# Questions for a Nanobody at the Edge of a Transferase

The target is undecaprenyl-phosphate 4-deoxy-4-formamido-L-arabinose transferase from Eubacteriales, possibly only one domain of it. The binder is a nanobody, a single antibody domain that reaches its target mainly through three loops, CDR1 to CDR3. Residues are numbered sequentially along each chain shown.

The target sequence is MNITDVAIIIPCYNPDEKFINFLNDLTEAGYENIIVINDGSKKDTRHFFDEAVRKYKCDLVFHSINLGQGRAYKTGFNYYLSDACGGGV
The starting nanobody, our first parent, is QVQLQESGGGLVQAGGSLRLSCAVSGISLSINNMYWYRQAPGKQRELVAIITPSGYIYYADSAKGRFTISRDNTKNTVYLQMDNLKPEDTAVYYCNAYRRGVDYWGQGTQVTVSS

In silico complex, binder last:
């Protein structure tokens, strides 16, 4: 399985610096298909999502994770990361 | 194999509008983030706007309220509508994509805003 073909879906509620550290780890490991789901986070966390898109090249989705993105990848392991987003997910 | 080609630049008076286009081949807008950058003489290249496959849009502070990024997936083309242009918007504008560890850049299109 090629690491660049894997989609990683990160549900995220009220992120903090741990979220950024996790994105850094993923991109350093070579993952390029990262989809962040903003599950109604407070406005003062907006800059974490902006950084995810701007610096870590993430896609950003509100609510559902089954937008047309699924047709773009053939294999993928989705995982749930409650620790990366400070406890809400 | 991947090609990005900007067009639509030119000379415009302050307060005017321009629409830039970036024709894309070799990659799909439906799976890649697309970026607009600009570089004025003597300055560092700066991000202007981003559009993602899901339709999320980011604007740099210098662009908010005046510039609009959009796309047409049937033409595989990204646009930057620039309204209320100011002399400080004078720069070469580049579209950019990143895929599999490689940044792809167009040749750029010159935008010149006169007073």
């Amino acid at each position: 399985m090629n690491i660049t073909d894997v989609a990683i879906i990160i549900p995220c509620y009220n992120p903090d610096e741990k979220f950024i550290n996790f994105l850094n780890d993923l991109t350093e490991a070579g993952y390029e298909n990262i989809i962040v789901i903003n599950d109604g986070s407070k406005k003062d966390t907006r800059h974490f999502f902006d950084e995810a898109v701007r610096k870590y090249k993430c896609d950003l989705v509100f609510h559902s994770i089954n937008l047309g993105q699924g047709r773009a990848y053939k294999t993928g392991f989705n995982y749930y990361l409650s620790d990366a987003c400070g406890g809400g997910v | 194999q991947v090609q990005l080609q900007e067009s639509g630049g030119g000379l415009v008076q302050a307060g005017g509008s321009l629409r830039l286009s970036c024709a894309v081949s070799g990659i799909s807008l439906s799976i890649n983030n697309m970026y607009w950058y600009r570089q004025a003489p003597g300055k560092q290249r700066e991000l202007v706007a981003i559009i993602t496959p899901s339709g999320y849009i980011y604007y740099a502070d210098s662009a908010k309220g005046r510039f609009t990024i959009s796309r047409d997936n049937t033409k595989n083309t990204v646009y930057l509508q620039m309204d209320n242009l100011k002399p400080e918007d004078t720069a070469v504008y580049y579209c950019n994509a990143y895929r599999r560890g490689v940044d792809y850049w167009g040749q750029g299109t010159q935008v010149t805003v006169s007073s």

Structures and binding effects here are all computed, never measured. Whether any of these designs really binds is unknown.

The site combines the target's helical Arg46, Asp50, Val53 and Arg54, its strand residues Asp59, Leu60 and Val61, and its loop residues Glu32, Lys57 and Cys58. It is a mixed surface: charges of both signs around a greasy strip. In the starting model, CDR2 covers the helix and strand, while CDR3 reaches the Glu32 loop.

## 1. Asparagine 33 to isoleucine, aspartate 103 to leucine

In the parent, Asn33 of CDR1 hydrogen-bonds to the backbone of the target's Lys57 and Cys58. Asp103 of CDR3 has no lasting contact. Would asparagine 33 to isoleucine with aspartate 103 to leucine be a step backward for this binder?

Yes, a large one: binding is predicted to worsen greatly, and the parent stays. The variant's modelled pose is too uncertain to read new contacts, so the cause remains open.

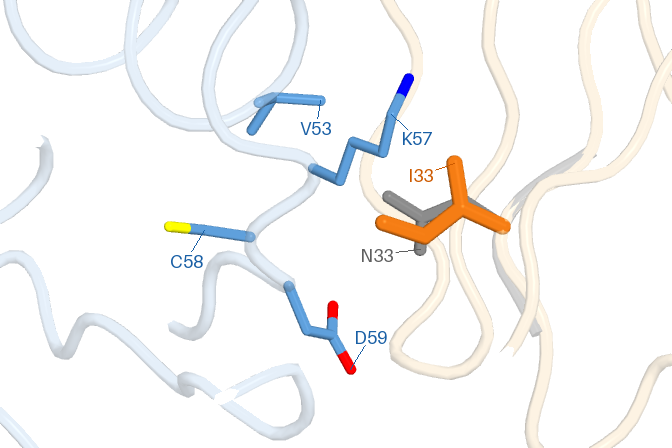
Asparagine 33 to isoleucine, old side chain gray and new one orange, near the target's Val53, Lys57, Cys58 and Asp59 in blue, with the variant laid onto the earlier pose. In every panel, a dashed line is a polar contact in that particular model; the discussion ignores those that don't recur across predictions.

## 2. Threonine 52 to valine, proline 53 to threonine, tyrosine 98 to lysine

Two of these positions are in CDR2. Thr52 touches the target's Val53 and Asp59 and hydrogen-bonds to Asp59; Pro53 also rests against Asp59. In CDR3, Tyr98 lies against Glu32 and Lys57. Is binding to the target worse or better with threonine 52 to valine, proline 53 to threonine and tyrosine 98 to lysine?

Worse, by prediction, so the parent is kept. No trustworthy pose shows what the new side chains do, and three changes at once leave the blame unassigned.

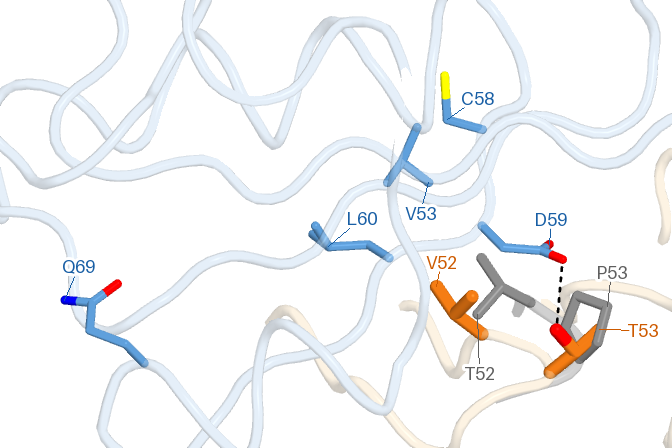
Threonine 52 to valine and proline 53 to threonine, near the target's Val53, Asp59 and Leu60.

## 3. Isoleucine 31 to threonine, threonine 52 to valine, tyrosine 56 to phenylalanine

Ile31 in CDR1 makes no steady contact. Thr52 is as before, and its CDR2 neighbor Tyr56 hydrogen-bonds to the target's Arg46 and Asp50 while touching Val53 and Leu60. Assuming the variant with isoleucine 31 to threonine, threonine 52 to valine and tyrosine 56 to phenylalanine were built, would it beat the parent at binding the target?

Probably not; it is predicted to fall short, and the parent remains. The new contacts cannot be read reliably. One plausible factor is that phenylalanine lacks the hydroxyl tyrosine offers to polar neighbors.

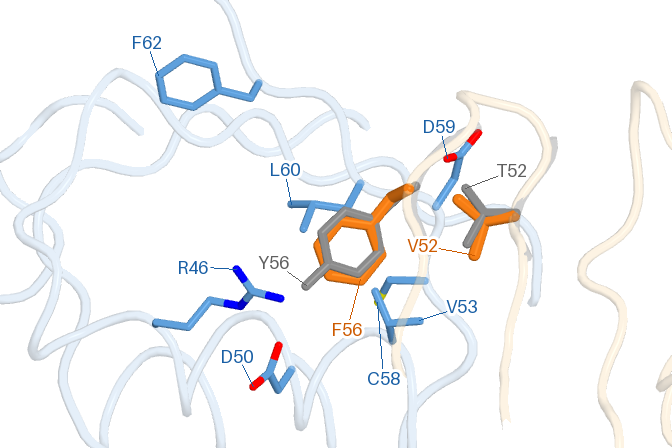
Tyrosine 56 to phenylalanine and threonine 52 to valine, near the target's Arg46, Asp50, Val53 and Asp59.

## 4. Threonine 52 to leucine, tyrosine 56 to threonine, tyrosine 98 to lysine

The parent's Thr52, Tyr56 and Tyr98 keep the contacts already described. Rate threonine 52 to leucine, tyrosine 56 to threonine and tyrosine 98 to lysine, taken together, as positive, negative or null for affinity.

Negative, most likely, and strongly so; the parent holds. Again the model settles on no dependable pose. Threonine 56 is much smaller than tyrosine and has no aromatic ring, which may contribute.

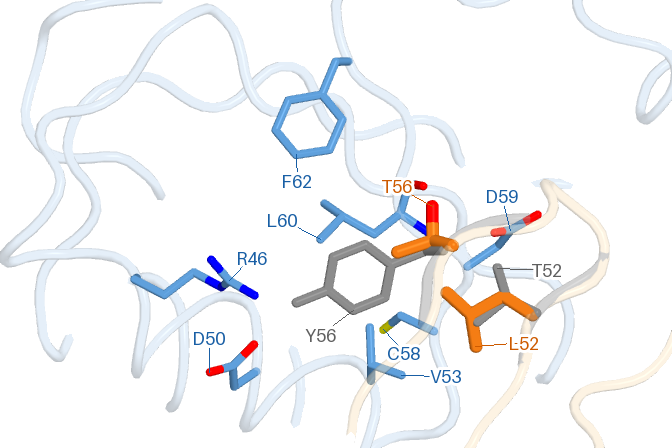
Tyrosine 56 to threonine and threonine 52 to leucine, near the target's Arg46, Asp50, Val53 and Leu60, with the variant laid onto the earlier pose.

## 5. Asparagine 33 to isoleucine, proline 53 to threonine, arginine 100 to serine

Asn33 bonds to the backbone of Lys57 and Cys58, and Pro53 touches Asp59. In CDR3, Arg100 forms a salt bridge with the target's Asp5, and its own backbone hydrogen-bonds to Glu32. Is it deleterious to binding of the target to make asparagine 33 to isoleucine, proline 53 to threonine and arginine 100 to serine?

No; it is predicted to be advantageous, and this variant becomes the parent. Ile33 now touches Asp59. Thr53 hydrogen-bonds to Asp59 through both side chain and backbone, and Ser100 bonds to the target's Asn33. Elsewhere, Asp103 gains a salt bridge with Lys57. Threonine's hydroxyl, absent from proline, probably suits Asp59, though the three substitutions are not separated.

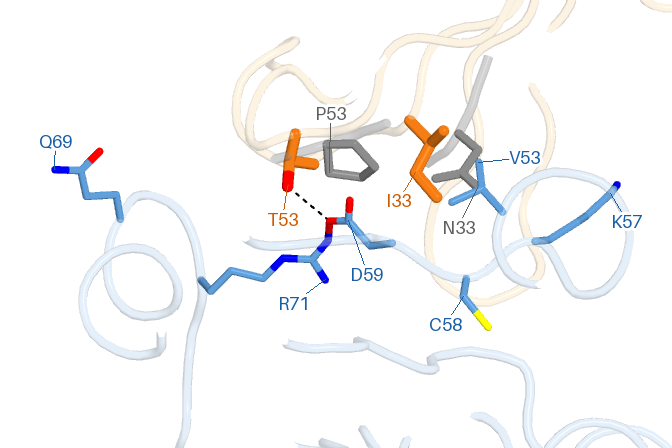
Asparagine 33 to isoleucine and proline 53 to threonine, near the target's Val53, Lys57, Cys58 and Asp59.

## 6. Serine 54 to phenylalanine, aspartate 103 to tryptophan

Ser54 in CDR2 hydrogen-bonds to the backbone of the target's Leu60 and touches Val61. Asp103 now pairs with Lys57. Does the variant with serine 54 to phenylalanine and aspartate 103 to tryptophan retain, exceed or fall short of the parent's binding?

It falls short, by prediction, and is not carried forward. Phe54 spreads over Asp59, Leu60 and Val61, and Trp103 still touches Lys57. More surface does not help here, perhaps because phenylalanine cannot replace serine's hydrogen bond.

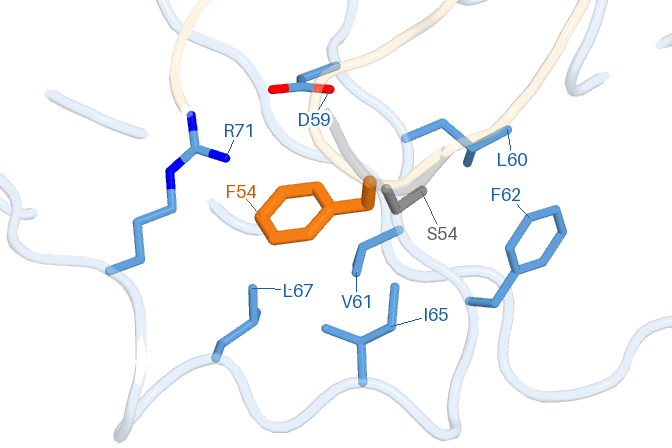
Serine 54 to phenylalanine, near the target's Asp59, Leu60, Val61 and Phe62.

## 7. Threonine 52 to lysine, tyrosine 56 to valine

In this parent, Thr52 touches Val53 and hydrogen-bonds to Leu60's backbone. Tyr56 bonds to Asp50 and reaches Arg46, Val53, Leu60 and Phe62. Would threonine 52 to lysine with tyrosine 56 to valine be a step backward for this binder?

Yes, with a large predicted loss, so the parent stays. The variant has no pose firm enough to interpret. Valine offers neither tyrosine's ring nor its hydroxyl, a likely handicap.

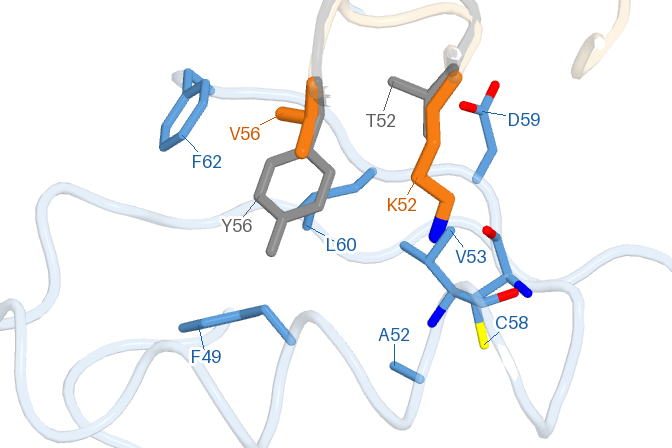
Tyrosine 56 to valine and threonine 52 to lysine, near the target's Val53, Asp59, Leu60 and Phe62, with the variant laid onto the earlier pose.

## 8. Threonine 53 to serine, tyrosine 56 to phenylalanine

Thr53 holds Asp59 through side chain and backbone, and Tyr56 makes the contacts just listed. Is binding to the target worse or better with threonine 53 to serine and tyrosine 56 to phenylalanine?

Much worse, according to the prediction; the parent is unchanged. The new contacts are unresolved. Serine keeps a hydroxyl but phenylalanine does not, so position 56 is the likelier suspect, though not a proven one.

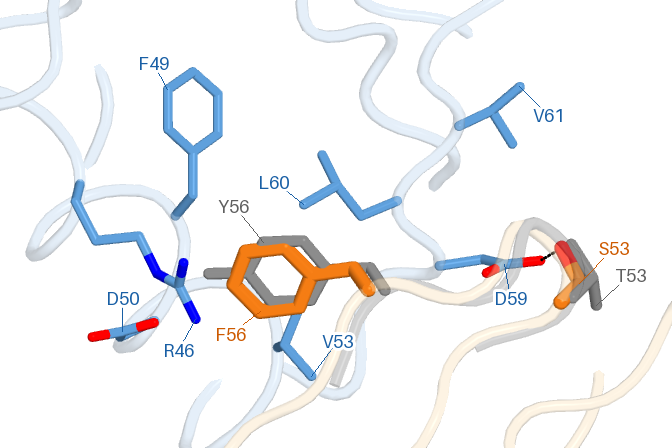
Tyrosine 56 to phenylalanine and threonine 53 to serine, near the target's Arg46, Asp50, Asp59 and Leu60.

## 9. Threonine 52 to valine, tyrosine 58 to valine

Thr52 touches Val53 and bonds to Leu60's backbone. Tyr58, at the far end of CDR2, lies against Asp50 and Arg54. Assuming the variant with threonine 52 to valine and tyrosine 58 to valine were built, would it beat the parent at binding the target?

Most likely, yes, and it becomes the parent. Val52 meets Val53 and Leu60; Val58 meets Asp50 and Val53. Tyr56 loses its touch on Val53, and Ile57 loses a backbone hydrogen bond to Arg46. The gain may reflect apolar valines facing apolar neighbors.

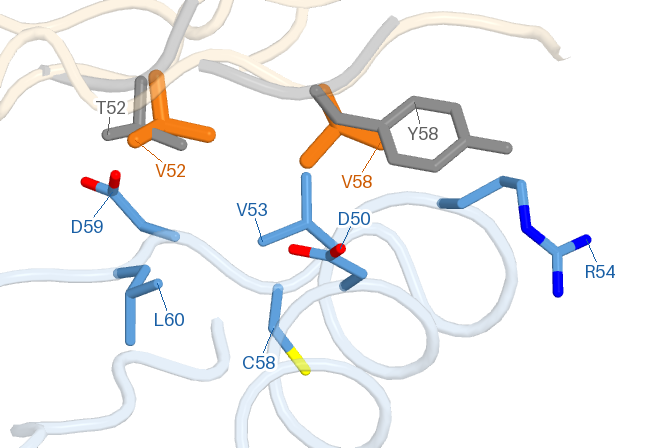
Threonine 52 to valine and tyrosine 58 to valine, near the target's Asp50, Val53, Arg54 and Leu60.

## 10. Serine 54 to asparagine, tyrosine 56 to proline, valine 58 to proline

Ser54 bonds to Leu60's backbone, Tyr56 bonds to Arg46 and Asp50, and Val58 touches Asp50 and Val53. Rate serine 54 to asparagine, tyrosine 56 to proline and valine 58 to proline, as a set, for affinity: positive, negative or null?

Negative, most likely, by a wide margin; the parent stands. No pose is reliable enough to show replacement contacts. Proline at 56 has no aromatic ring or hydroxyl, which probably hurts.

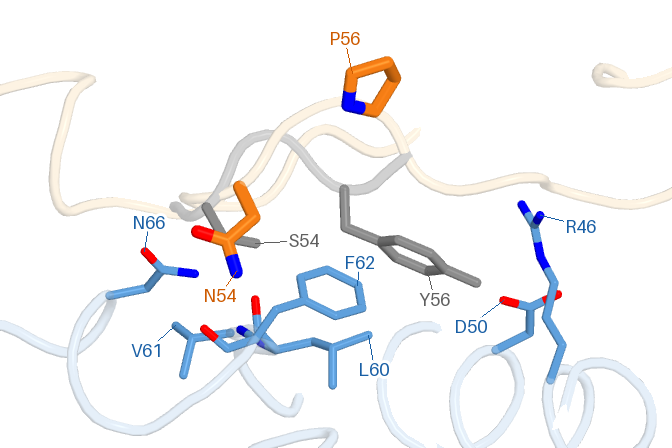
Serine 54 to asparagine and tyrosine 56 to proline, near the target's Arg46, Asp50, Leu60 and Val61, with the variant laid onto the earlier pose.

## 11. Tyrosine 35 to asparagine, tyrosine 56 to tryptophan, tyrosine 98 to phenylalanine

Tyr35 in CDR1 only grazes Val53 and Lys57. Tyr56 bonds to Arg46 and Asp50, while Tyr98 bonds to Glu32's backbone and touches Lys57. Is it deleterious to binding of the target to make tyrosine 35 to asparagine, tyrosine 56 to tryptophan and tyrosine 98 to phenylalanine?

Yes, it is predicted to be deleterious, and the parent remains. Asn35 loses its contact. Trp56 gains Phe49 and keeps the bond to Asp50, but not the one to Arg46. Phe98 keeps only Lys57; without a hydroxyl, it cannot replace tyrosine's bond, a probable part of the loss.

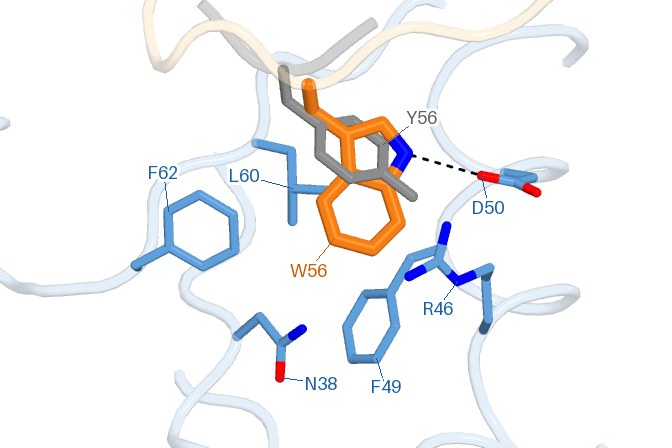
Tyrosine 56 to tryptophan, near the target's Arg46, Phe49, Asp50 and Phe62.

## 12. Tyrosine 56 to phenylalanine, valine 58 to leucine, serine 100 to arginine

Tyr56 and Val58 are as described, and Ser100 bonds to the target's Asn33. Does the variant with tyrosine 56 to phenylalanine, valine 58 to leucine and serine 100 to arginine retain, exceed or fall short of the parent's binding?

It falls far short in the prediction, leaving the parent in place. Phe56 still touches Arg46, Leu60 and Phe62 but loses both hydrogen bonds. Leu58 meets Asp50 and Arg54, and Arg100 pairs with Asp5. Bonds from Tyr98 and Gly101 to Glu32 vanish. The lost polar contacts may outweigh the new salt bridge.

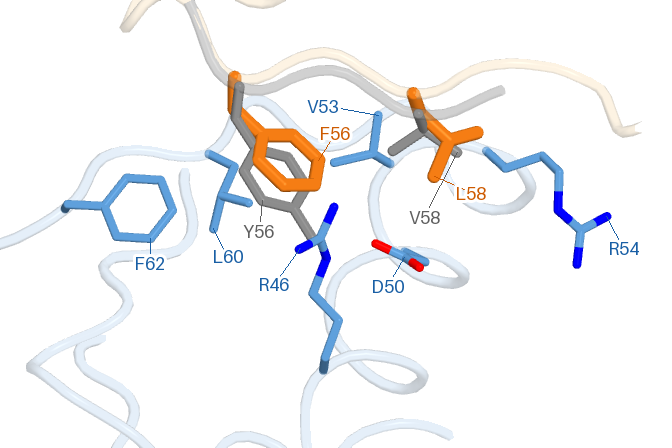
Tyrosine 56 to phenylalanine and valine 58 to leucine, near the target's Arg46, Asp50, Val53 and Arg54.

## 13. Tyrosine 35 to leucine, valine 52 to glycine, isoleucine 57 to valine

Tyr35 grazes Val53 and Lys57, Val52 covers Val53 and Leu60, and Ile57 makes slight contact with Arg46. Would tyrosine 35 to leucine, valine 52 to glycine and isoleucine 57 to valine be a step backward for this binder?

Yes, a large one by prediction; the parent is retained. The pose is too doubtful for new contacts to be listed. Glycine has no side chain to cover Val53 and Leu60, a reasonable partial explanation.

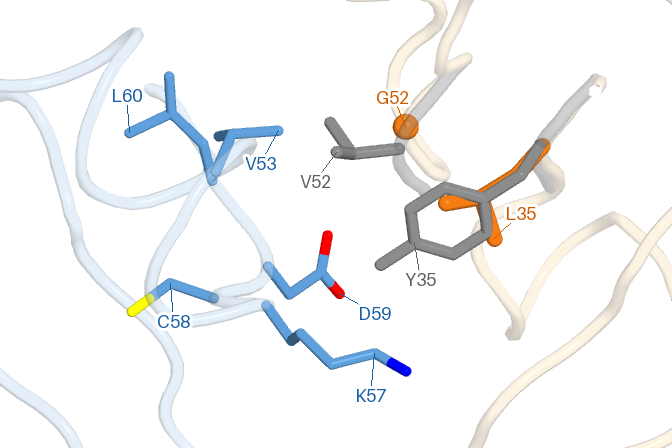
Valine 52 to glycine and tyrosine 35 to leucine, near the target's Val53, Lys57, Asp59 and Leu60, with the variant laid onto the earlier pose.

## 14. Isoleucine 33 to valine, tyrosine 35 to valine, isoleucine 57 to leucine

Ile33 touches Asp59, and Tyr35 and Ile57 make only the faint contacts just mentioned. Is binding to the target worse or better with isoleucine 33 to valine, tyrosine 35 to valine and isoleucine 57 to leucine?

Worse, the model predicts, and the parent carries on. Val33 still meets Asp59 and Leu57 still brushes Arg46, but Val35 touches nothing steadily. Gly101 also loses its backbone bond to Glu32. Valine's smaller size may leave position 35 short of the target.

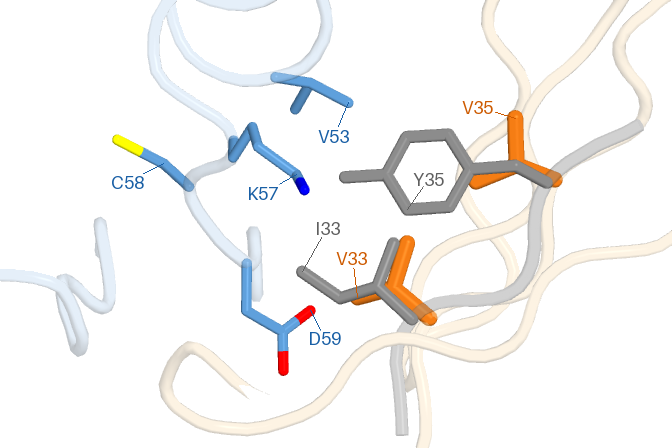
Isoleucine 33 to valine and tyrosine 35 to valine, near the target's Val53, Lys57, Cys58 and Asp59.

## 15. Valine 58 to leucine, serine 100 to arginine, aspartate 103 to glutamine

Val58 touches Asp50 and Val53, Ser100 bonds to Asn33, and Asp103 pairs with Lys57. Assuming the variant with valine 58 to leucine, serine 100 to arginine and aspartate 103 to glutamine were built, would it beat the parent at binding the target?

Probably not; it is expected to fall short, and the parent stays. Leu58 adds Arg54, and Arg100 finds a salt bridge with Asp83, but Gln103 makes only faint contact with Lys57. Leu47 and Ile50 lose Arg54, and Val52 loses Leu60. Those losses may outweigh the new charge pair.

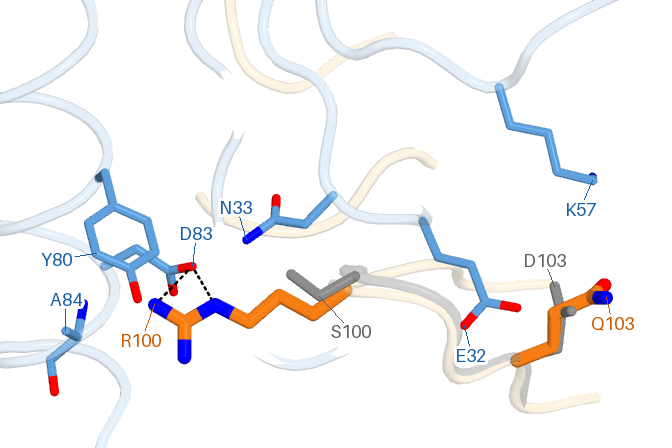
Serine 100 to arginine and aspartate 103 to glutamine, near the target's Glu32, Asn33, Lys57 and Asp83, with the old binder laid onto the new pose.

## 16. Isoleucine 50 to phenylalanine, threonine 53 to lysine, serine 54 to isoleucine

All three lie in CDR2. Ile50 touches Val53 and Arg54, Thr53 holds Asp59, and Ser54 bonds to Leu60's backbone. Rate isoleucine 50 to phenylalanine, threonine 53 to lysine and serine 54 to isoleucine together for affinity: positive, negative or null?

Negative, most likely; the parent is kept. The modelled pose shifts. Phe50 keeps only Val53, Lys53 finds no lasting partner, and Ile54 moves to Phe62. Asn32 gains hydrogen bonds to Asp59 and Leu60, but Val52 loses its contacts. Isoleucine 54 cannot make serine's hydrogen bond, which may be part of the cost.

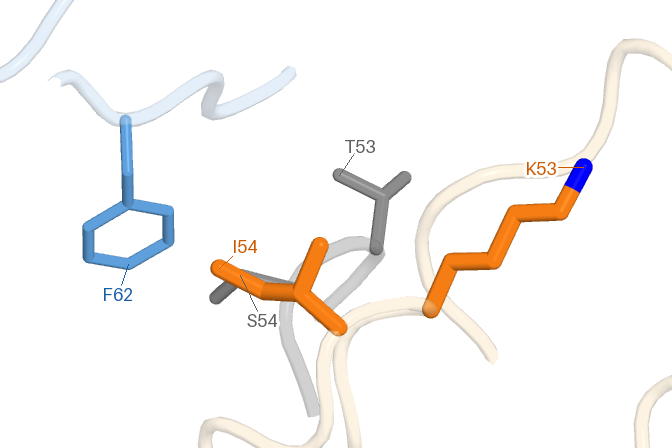
Serine 54 to isoleucine and threonine 53 to lysine, near the target's Phe62, with the old binder laid onto the new pose.

## 17. Asparagine 32 to leucine, valine 102 to arginine

In the parent, neither Asn32 of CDR1 nor Val102 of CDR3 has a steady partner on the target. Is it deleterious to binding of the target to make asparagine 32 to leucine and valine 102 to arginine?

No, it is predicted to be about neutral, and the parent is not replaced. Leu32 and Arg102 touch the target no more than their predecessors did, which fits the even result.

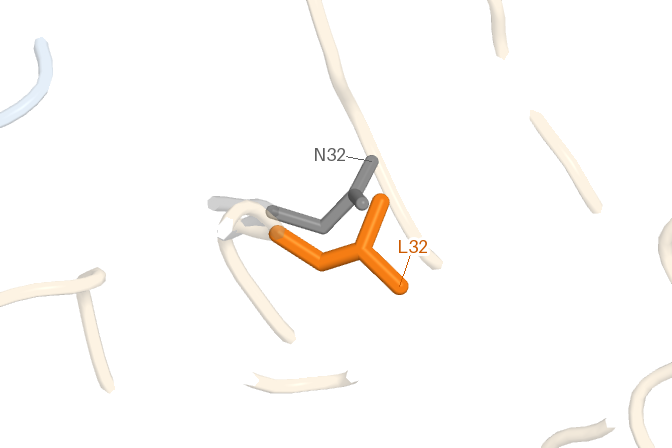
Asparagine 32 to leucine, with no target residue close enough to be drawn.

## 18. Asparagine 32 to leucine, tyrosine 98 to lysine, aspartate 103 to leucine

Asn32 is idle, Tyr98 bonds to Glu32's backbone and touches Lys57, and Asp103 pairs with Lys57. Does the variant with asparagine 32 to leucine, tyrosine 98 to lysine and aspartate 103 to leucine retain, exceed or fall short of the parent's binding?

It exceeds it, by prediction, and takes over as the parent. Lys98 hydrogen-bonds to the backbone of both Glu32 and Lys57. Leu32 and Leu103 make no steady contact, and the contacts of Ser100 with Asn33 and Gly101 with Glu32 disappear. Lysine's added backbone bond may help offset these losses, but no variant isolates it.

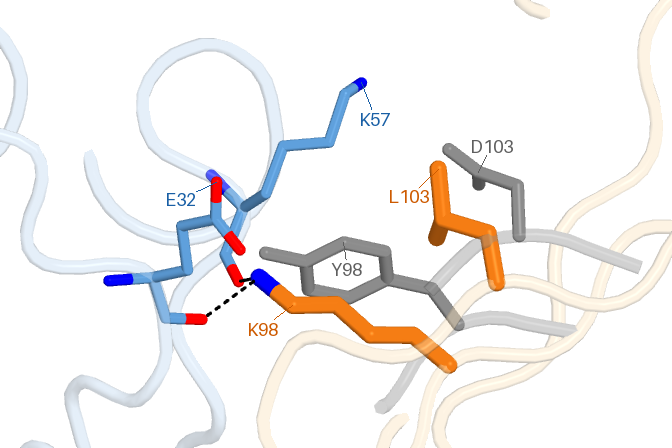
Tyrosine 98 to lysine and aspartate 103 to leucine, near the target's Glu32 and Lys57.

## The overall best

This last variant is the best design overall, predicted to bind far better than the starting nanobody, with a confidently modelled interface.

Its sequence is QVQLQESGGGLVQAGGSLRLSCAVSGISLSILIMYWYRQAPGKQRELVAIIVTSGYIVYADSAKGRFTISRDNTKNTVYLQMDNLKPEDTAVYYCNAKRSGVLYWGQGTQVTVSS

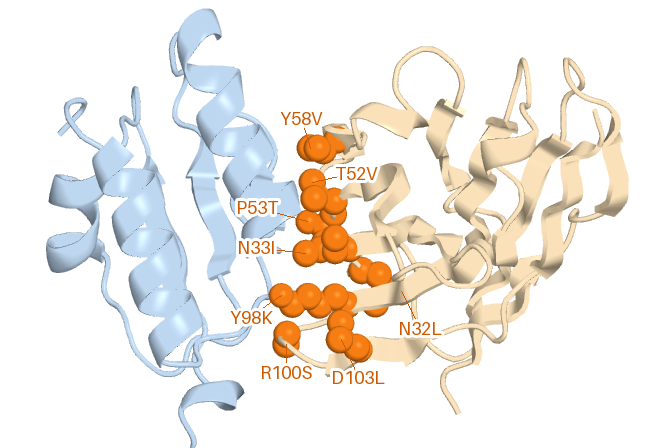
The whole final complex, target pale blue and binder pale orange, with side chains that differ from the start shown as orange spheres.

## What does this target want from a binder?

The predictions favor a CDR2 that matches its side chains to a mixed surface. Tyrosine at 56 looks most valuable: it combines an aromatic ring with hydrogen bonds to Arg46 and Asp50. Phenylalanine, tryptophan, threonine, valine and proline all appear there in weaker variants, though never alone.

At 54, a small hydroxyl side chain, serine, serves Leu60's backbone; phenylalanine, isoleucine and asparagine all came with losses. At 53, threonine suits Asp59. At 52 and 58, valine fits the apolar patch around Val53 and Leu60, although valine 52 also appeared in two weaker variants, so its partners matter. Ile50 and Leu47 support this region beside Arg54.

In CDR1, the best design has isoleucine at 33, against Asp59, and keeps tyrosine at 35, where every replacement tried accompanied a loss. In CDR3, lysine at 98 can reach the backbone of Glu32 and Lys57, but it too failed in earlier company.

What should be avoided? The predictions advise against giving up the polar groups at 54 and 56 for extra greasy surface, and against chasing salt bridges for their own sake. Arginine at 100 found acidic partners, yet the variants that restored it were weaker, and the best design does without the Asp103 pairing. Because most substitutions came in groups, these are leanings to test one at a time, not settled rules.